Researcher: The target is a bacterial thioredoxin-dependent peroxiredoxin: MTLVGQPLPTFALQDDQGRTVTSGDLKGRWTVLYAYPKDSTPGCTTEACDFRDAWSRLETLGATVYGISRDSLKSHQNFIAKQNLPFRLLSDPEATLLKALGAYGPKLLYGKQVEGVIRSTYLIDPQGLIRHTWPKVSVKGHVQEVIEWLLKNK

The starting nanobody, numbered sequentially along its chain, is: QVQLVESGGALVQPGGSLRLSCAASGFTFSSPMFSWYRQAPGKEREWVAAIFYVNGNNSYEDSVKGRFTISRDDARNTVYLQMNSLKPEDTAVYYCARARSPYNYAIVYWGQGTQVTVSS

Structure prediction before any mutation:
């Protein structure tokens, strides 16, 4: 089953400012939606900072960024403040959107199988369609791959 | 035109207290986030604390948590940093900084700084 060519699943989630963001609010520009396991952990911090450092290039390409995890609004605010993140973070505590994207399920953590958020990234076009996915992300070089895709394909 | 002006820096003894003020001028105080940064001699500027406009959440760098308190007075367009139990390591120029907009938290507005000196 592939998500590419499909509409982004319908959702209504709060961002770090406590505002409700819906799937419809993403229309009109490109969106990089990246799913990550947990605020303020090493890999997730590196990924967020890489998107931060690329923020002006993404804006020039007509793209914005949303991060999504199961963390609370308060956790997101602390993460944004500590890492000076310029973009919004969505809170999906029930993993509803995360599950609909396939970004929640079995994974290995220190050799043990658990359920959790799978690091992934979804590119959504201005019409709300998913145009590309990275279903299991390795952080090193990832943000550059996103930029290169947008340069080549948008 | 947005301006940020810090005040309240002084020479204090270890264990003392200071309250820094950051007066914002321009058109709106509704920025999503204000931050305090500091820069010690020979070191890079580092984040100290942030206050969010929504939900009243405050965040602190670990070394100041429990000693420093960030707050704001919307009627006076002012952000404060109450610094208690000051240590020589807190000696620095303290800068107020403001995020760009509710939709972009990039820090783009900086004050000129106020000197805090904690001498033993």
């Amino acid at each position: 089953m592939t998500l590419v060519g499909q509409p982004l699943p319908t959702f209504a989630l709060q961002d770090d400012q406590g505002r409700t963001v819906t799937s419809g609010d993403l229309k009109g520009r490109w969106t990089v939606l990246y799913a990550y396991p947990k605020d303020s952990t090493p890999g997730c911090t590196t990924e967020a900072c890489d998107f931060r450092d690329a923020w002006s290039r993404l804006e020039t390409l007509g793209a914005t960024v949303y991060g999504i995890s199961r963390d609370s609004l308060k956790s997101h605010q602390n993460f944004i403040a500590k890492q000076n993140l310029p973009f919004r973070l969505l809170s999906d505590p029930e993993a509803t959107l995360l599950k609909a994207l396939g970004a929640y399920g079995p994974k290995l953590l220190y050799g043990k199988q658990v359920e959790g958020v799978i690091r992934s990234t979804y590119l959504i076009d201005p019409q709300g369609l998913i145009r590309h996915t990275w279903p299991k992300v390795s952080v090193k070089g990832h943000v550059q791959e996103v930029i290169e895709w947008l340069l080549k394909n948008k | 035109q947005v301006q940020l002006v810090e005040s309240g820096g002084a020479l204090v003894q270890p264990g003392g207290s200071l309250r820094l003020s950051c007066a914002a001028s321009g058109f709106t105080f509704s920025s999503p986030m204000f931050s305090w940064y500091r820069q010690a001699p020979g070191k890079e500027r580092e984040w100290v604390a942030a206050i969010f406009y929504v939900n009243g959440n405050n965040s602190y760098e670990d070394s100041v948590k429990g000693r420093f308190t960030i707050s704001r007075d919307d009627a006076r367009n002012t952000v404060y940093l109450q610094m208690n139990s000051l240590k020589p390591e807190d000696t620095a120029v303290y800068y107020c900084a403001r995020a760009r907009s509710p939709y972009n938290y990039a820090i783009v507005y900086w004050g000129q700084g106020t000197q805090v000196t904690v001498s033993s």

Modeller: Every structure and effect here is a prediction, and none rests on measured binding.

Researcher: The first mutant combines M33->V in CDR1 with P102->S in CDR3. M33 rests against target A81, and the backbone of P102 hydrogen-bonds to target Q17 and R88. What happens?

Modeller: It ranks worse, so the starting design remains the parent, the best so far. The model cannot place the mutant reliably, and neither edit can be blamed alone.

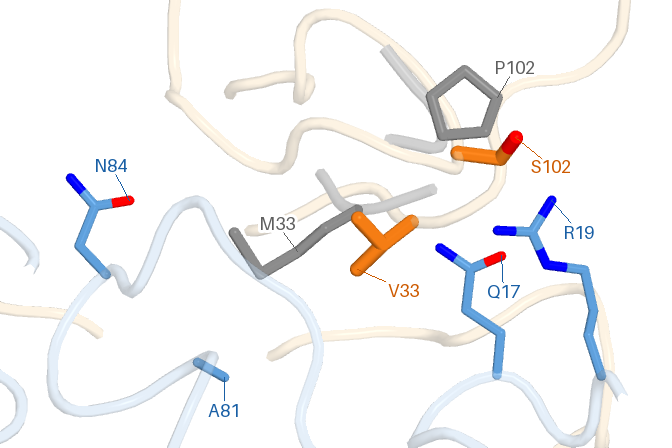
M33->V and P102->S near target Q17, R19, A81 and N84, with old side chains gray, new ones orange and target residues blue. Dashes in these pictures mark polar contacts in a single prediction; the text counts only contacts that most of the models share.

Researcher: What about N104->T in CDR3? The asparagine lies against target W55 and hydrogen-bonds to both W55 and E59.

Modeller: This ranks better and becomes the parent. T104 trades those contacts for a hydrogen bond to the backbone of target P86. Nearby, binder Y105 gains contact with target D16, while binder P102 loses its bond to target Q17. A short side chain with a hydroxyl probably suits the backbone of this target loop.

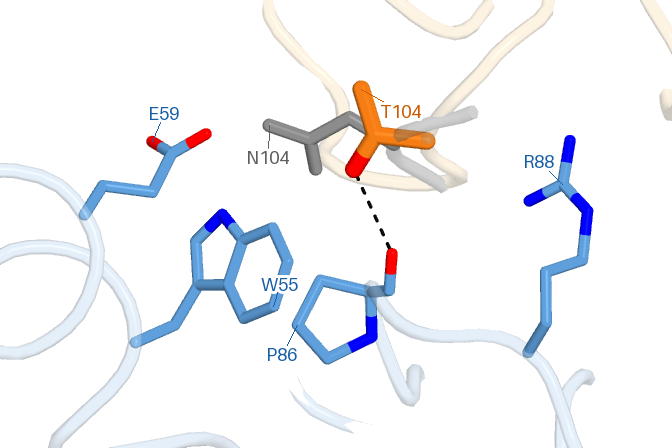
N104->T beside target W55, E59, P86 and R88.

Researcher: Next come N58->T in CDR2 and I107->Y in CDR3, together. N58 only grazes target N78, as I107 does target N84.

Modeller: The pair ranks far better, and both edits carry forward. T58 still just brushes N78, whereas Y107 hydrogen-bonds to E59 on a target helix. Tyrosine's reach and polar tip offer a plausible explanation, but the effects of the two edits cannot be separated.

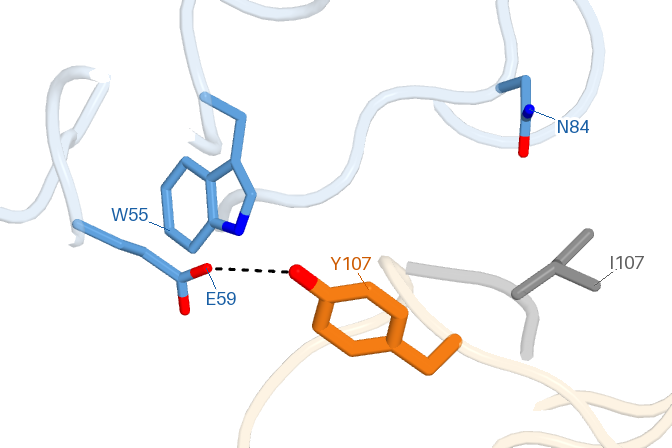
I107->Y with target W55, E59 and N84.

Researcher: And F52->H with T104->V? F52, in CDR2, sits against Q77 and A81 on a target helix, and T104 bonds to the target's P86 backbone.

Modeller: By the model, this mutant is far less likely to bind, and the parent stays. No dependable pose emerges. Histidine is more polar than phenylalanine and valine lacks threonine's hydroxyl, so either could contribute.

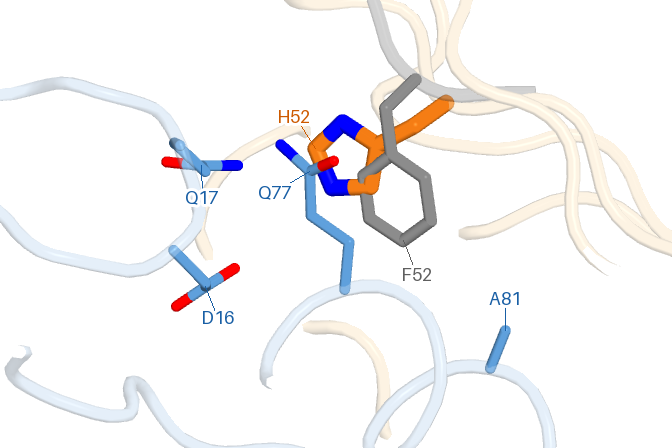
F52->H near target D16, Q17, Q77 and A81.

Researcher: What does Y105->D do? This CDR3 tyrosine hydrogen-bonds to target D16 and Q17, nestles against Q17, I80, P86 and R88, and bonds backbone to backbone with P86.

Modeller: It ranks far worse and is dropped. Its placement is uncertain, but a small aspartate presumably cannot cover the ring's surface, and its charge may be unwelcome near target D16.

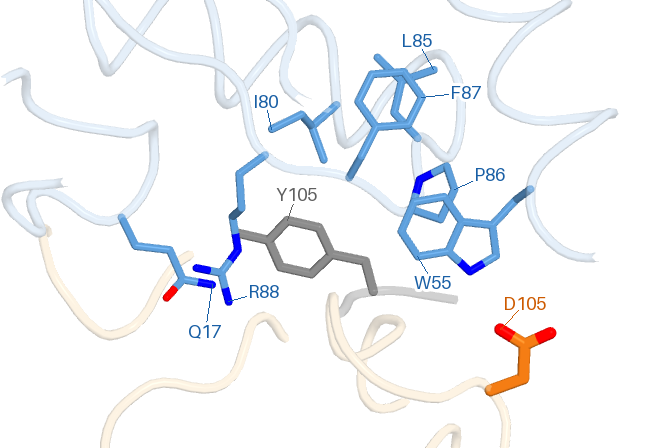
Y105->D laid onto the parent's pose, with target Q17, W55, I80, L85, P86, F87 and R88.

Researcher: A99->P changes a CDR3 residue with no lasting contact to the target. How does it fare?

Modeller: It is predicted to bind more tightly and becomes the new parent. P99 makes no lasting contact either, so contacts do not explain the gain. Proline restricts the backbone and may hold the loop in a useful shape.

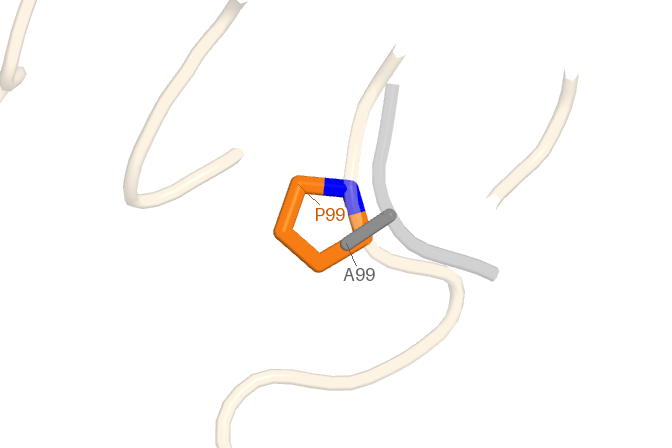
A99->P, with no target residue close enough to draw.

Researcher: How about F52->T, replacing the ring that lies across target Q77 and A81?

Modeller: Predicted binding is far weaker, so F52 stays. Threonine still touches Q77 but loses A81, which suggests it is too small to span this face of the helix.

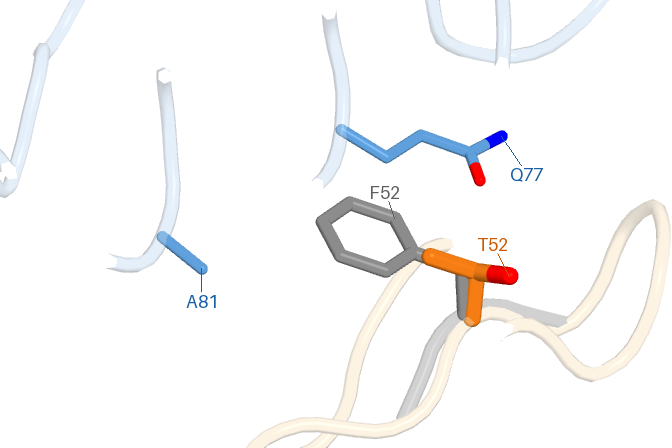
F52->T beside target Q77 and A81.

Researcher: T104->E replaces the threonine bonded to the backbone of target P86. What is the result?

Modeller: It ranks far worse than the parent and is set aside. The model settles on no trustworthy pose. Glutamate is longer, charged and unable to donate a hydrogen bond as the hydroxyl does, any of which might matter.

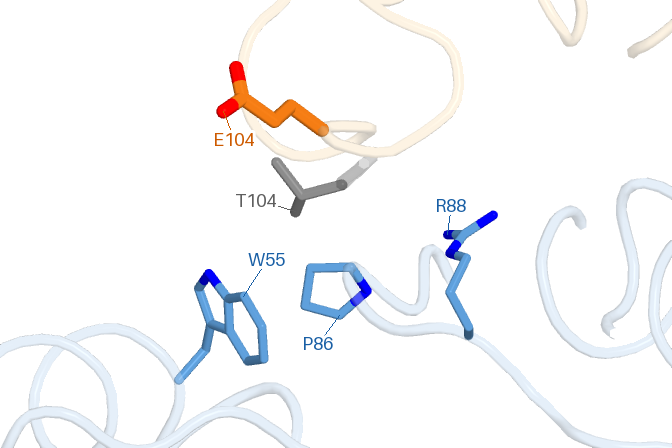
T104->E near target W55, P86 and R88.

Researcher: And T104->I, at that same contact with target P86?

Modeller: The model makes this one far less likely to bind, so T104 remains. Isoleucine leans on target W55 and makes no bond to P86. Binder Y105 also gains a hydrogen bond to target R88, while losing its bond to D16 and its packing against Q17. Isoleucine branches like threonine, so branching alone seems insufficient, and the extra bulk may disturb its neighbour.

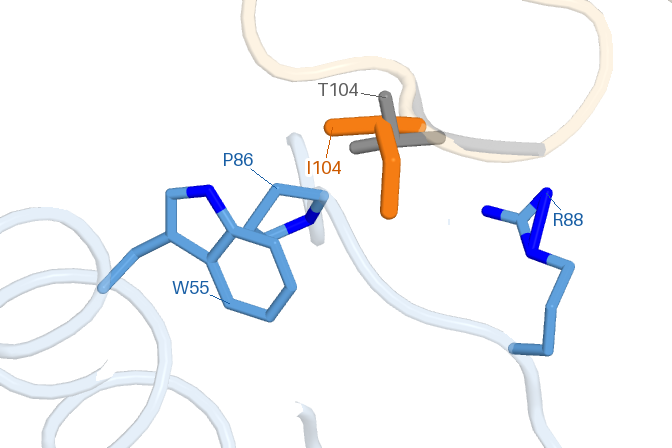
T104->I with target W55, P86 and R88.

Researcher: A106 in CDR3 touches target W55. What comes of A106->R?

Modeller: The ranking is essentially unchanged, and the parent is kept. Arginine retains W55, reaches target P86 and hydrogen-bonds to target S56. The cost of ordering a long, charged side chain may cancel what those contacts add.

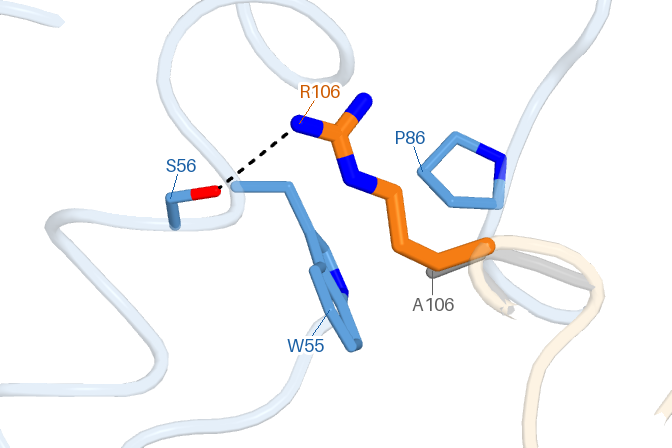
A106->R beside target W55, S56 and P86.

Researcher: Then there is Y105->N. In this parent the tyrosine hydrogen-bonds to target D16 and Q17, contacts Q17, I80 and P86, and has its backbone bond to P86.

Modeller: This mutant is predicted to bind more weakly and is not kept. Asparagine preserves the backbone bond and finds hydrogen bonds to target R88 and the L85 backbone, but gives up the tyrosine's side-chain contacts. New polar bonds apparently do not replace the ring and its hydroxyl.

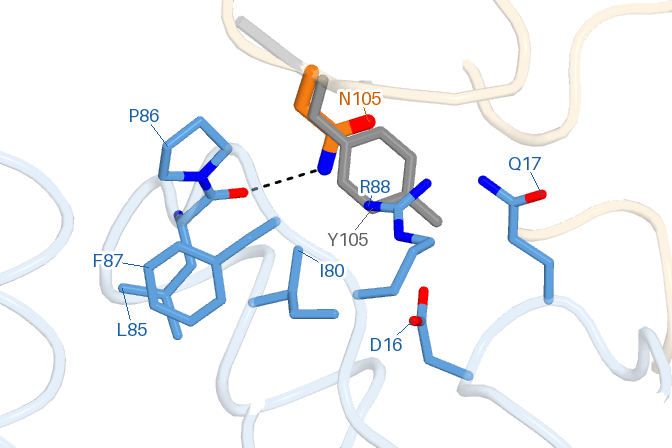
Y105->N among target D16, Q17, I80, L85, P86, F87 and R88.

Researcher: What does F52->L do at the contact with target Q77 and A81?

Modeller: It ranks far worse, leaving the parent in place. There is no reliable pose to inspect. Since leucine is also hydrophobic, the size or flatness of phenylalanine may be what counts.

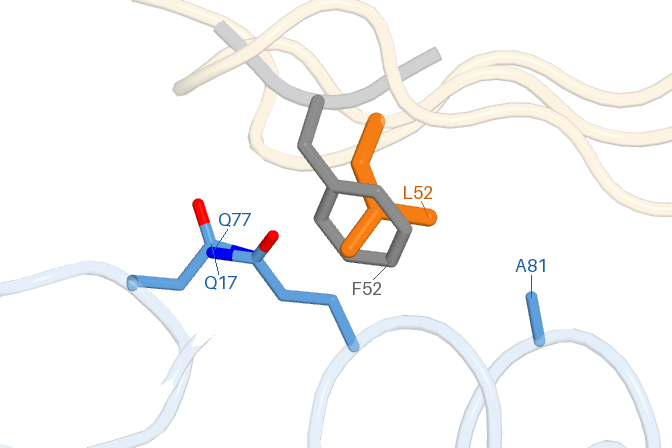
F52->L near target Q17, Q77 and A81.

Researcher: And F52->H by itself, again changing the ring against target Q77 and A81?

Modeller: Binding is predicted to be far weaker even without the accompanying valine, so the edit is dropped. Histidine keeps Q77 and hydrogen-bonds to target Q17, but loses A81, and binder Y105 no longer rests against Q17. A smaller, polar ring seems a poor match for the methyl group of A81.

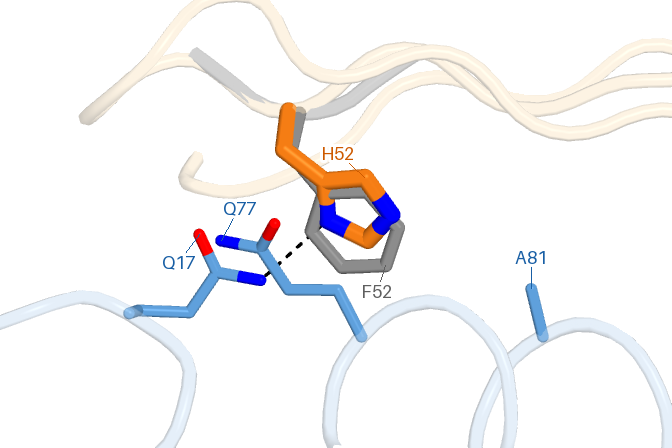
F52->H with target Q17, Q77 and A81.

Researcher: T104->A shortens the side chain that bonds to the target's P86 backbone. Where does it rank?

Modeller: Worse than the parent, which stays. Alanine touches target W55 and lacks the P86 bond. Its penalty is milder than that of glutamate or isoleucine, suggesting that both the hydroxyl and a compact size matter.

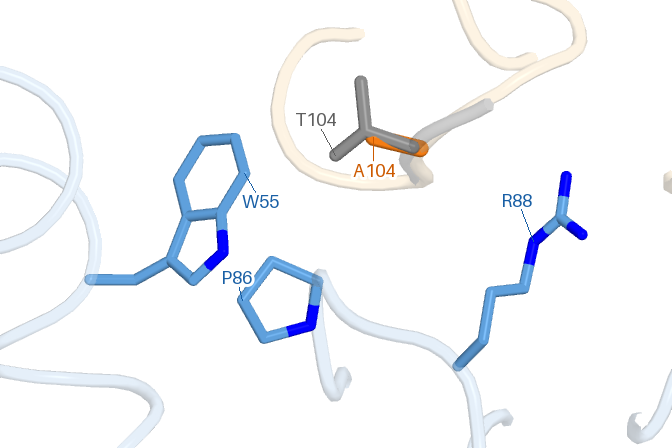
T104->A beside target W55, P86 and R88.

Researcher: What about F52->N, putting an amide where the ring meets target Q77 and A81?

Modeller: That mutant is far less likely to bind, by the model, and is discarded. Its pose is unresolved, but like the other replacements here, asparagine lacks the broad nonpolar face that this helix appears to favor.

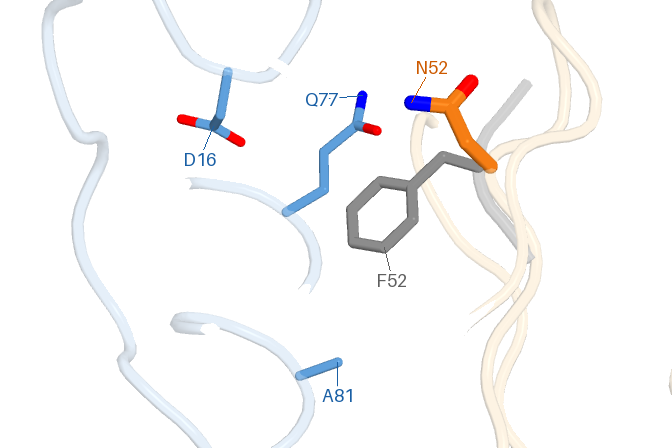
F52->N laid onto the parent's pose, with target D16, Q77 and A81.

Researcher: A106->L enlarges the alanine next to target W55. How does that compare?

Modeller: It ranks worse, so A106 stays. Leucine touches target W55 and P86, so the added contact does not explain the decline. Size alone is an unlikely cause, since arginine is tolerated. Perhaps branched leucine fits less easily, and it cannot make arginine's bond to target S56.

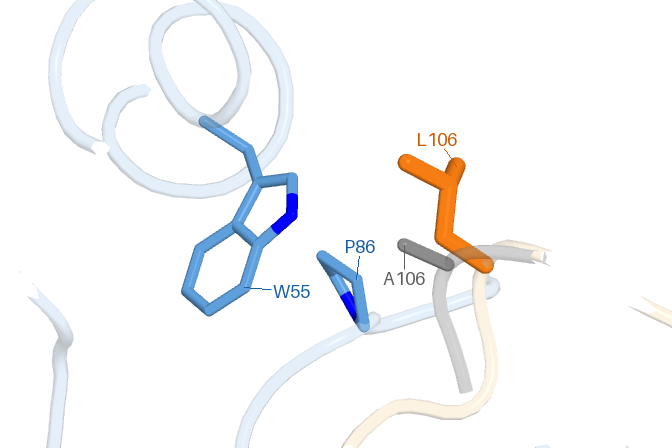
A106->L beside target W55 and P86.

Researcher: In CDR1, P32 sits against target Q17. What follows from P32->Q?

Modeller: It is predicted to bind far more weakly, and P32 is retained. Glutamine finds no persistent partner. In CDR2, F52 loses contact with target A81, N55 its hydrogen bond to target Q77, and N57 its contact with target K74. Binder V54 gains contact with target G18, and the binder's T58 backbone bonds to K74. Proline may therefore help position the neighbouring loop as well as touching Q17.

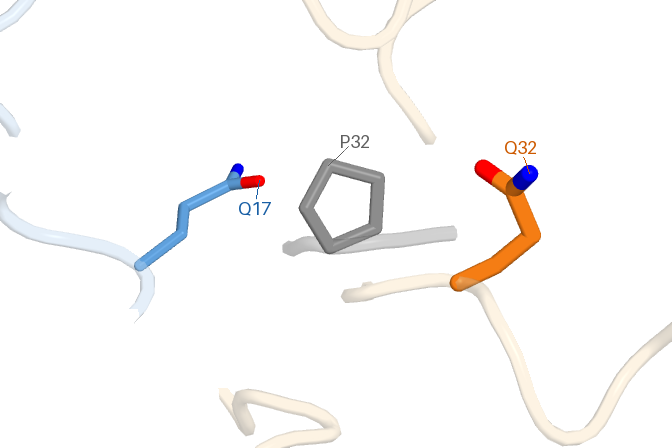
P32->Q near target Q17.

Researcher: Which design is best overall?

Modeller: The one carrying N58->T, A99->P, N104->T and I107->Y. It ranks far better than the start, and its interface is predicted with confidence. Its sequence is: QVQLVESGGALVQPGGSLRLSCAASGFTFSSPMFSWYRQAPGKEREWVAAIFYVNGNTSYEDSVKGRFTISRDDARNTVYLQMNSLKPEDTAVYYCARPRSPYTYAYVYWGQGTQVTVSS

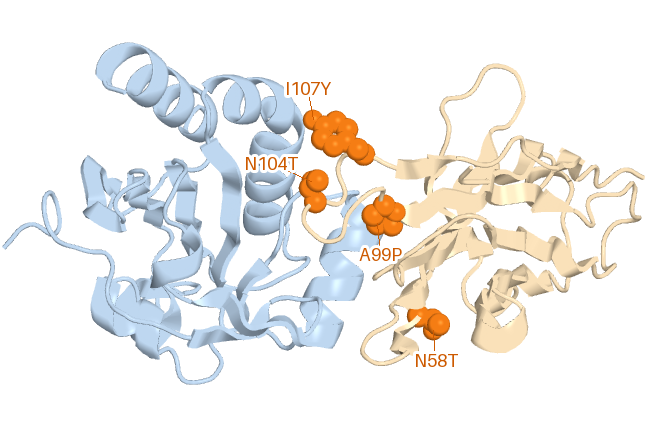
The whole final complex, with the target pale blue, the binder pale orange and side chains that differ from the start as orange spheres.

Researcher: What does this target want from a binder?

Modeller: The predictions favor a broad, nonpolar ring at binder position 52 against target Q77 and A81, and proline at 32 beside target Q17. In CDR3, they favor a compact hydroxyl side chain at 104 for the target's P86 backbone, and tyrosine at 105 to span target D16, Q17, I80 and P86. Proline at 99 helps without steady contact. Tyrosine at 107, reaching target E59, is favored as part of a pair with threonine at 58.

Binder W47, N55, N57, S59 and D62 also engage the target helix from K74 to K82, with D62 forming a salt bridge to K82, though no mutant tests them.

The predictions argue against smaller or more polar replacements for F52, short polar residues at 105, glutamine at 32, and added bulk or loss of the hydroxyl at 104. At 106, alanine suffices, arginine is tolerated and leucine is disfavored, so extra contacts alone do not ensure a better rank.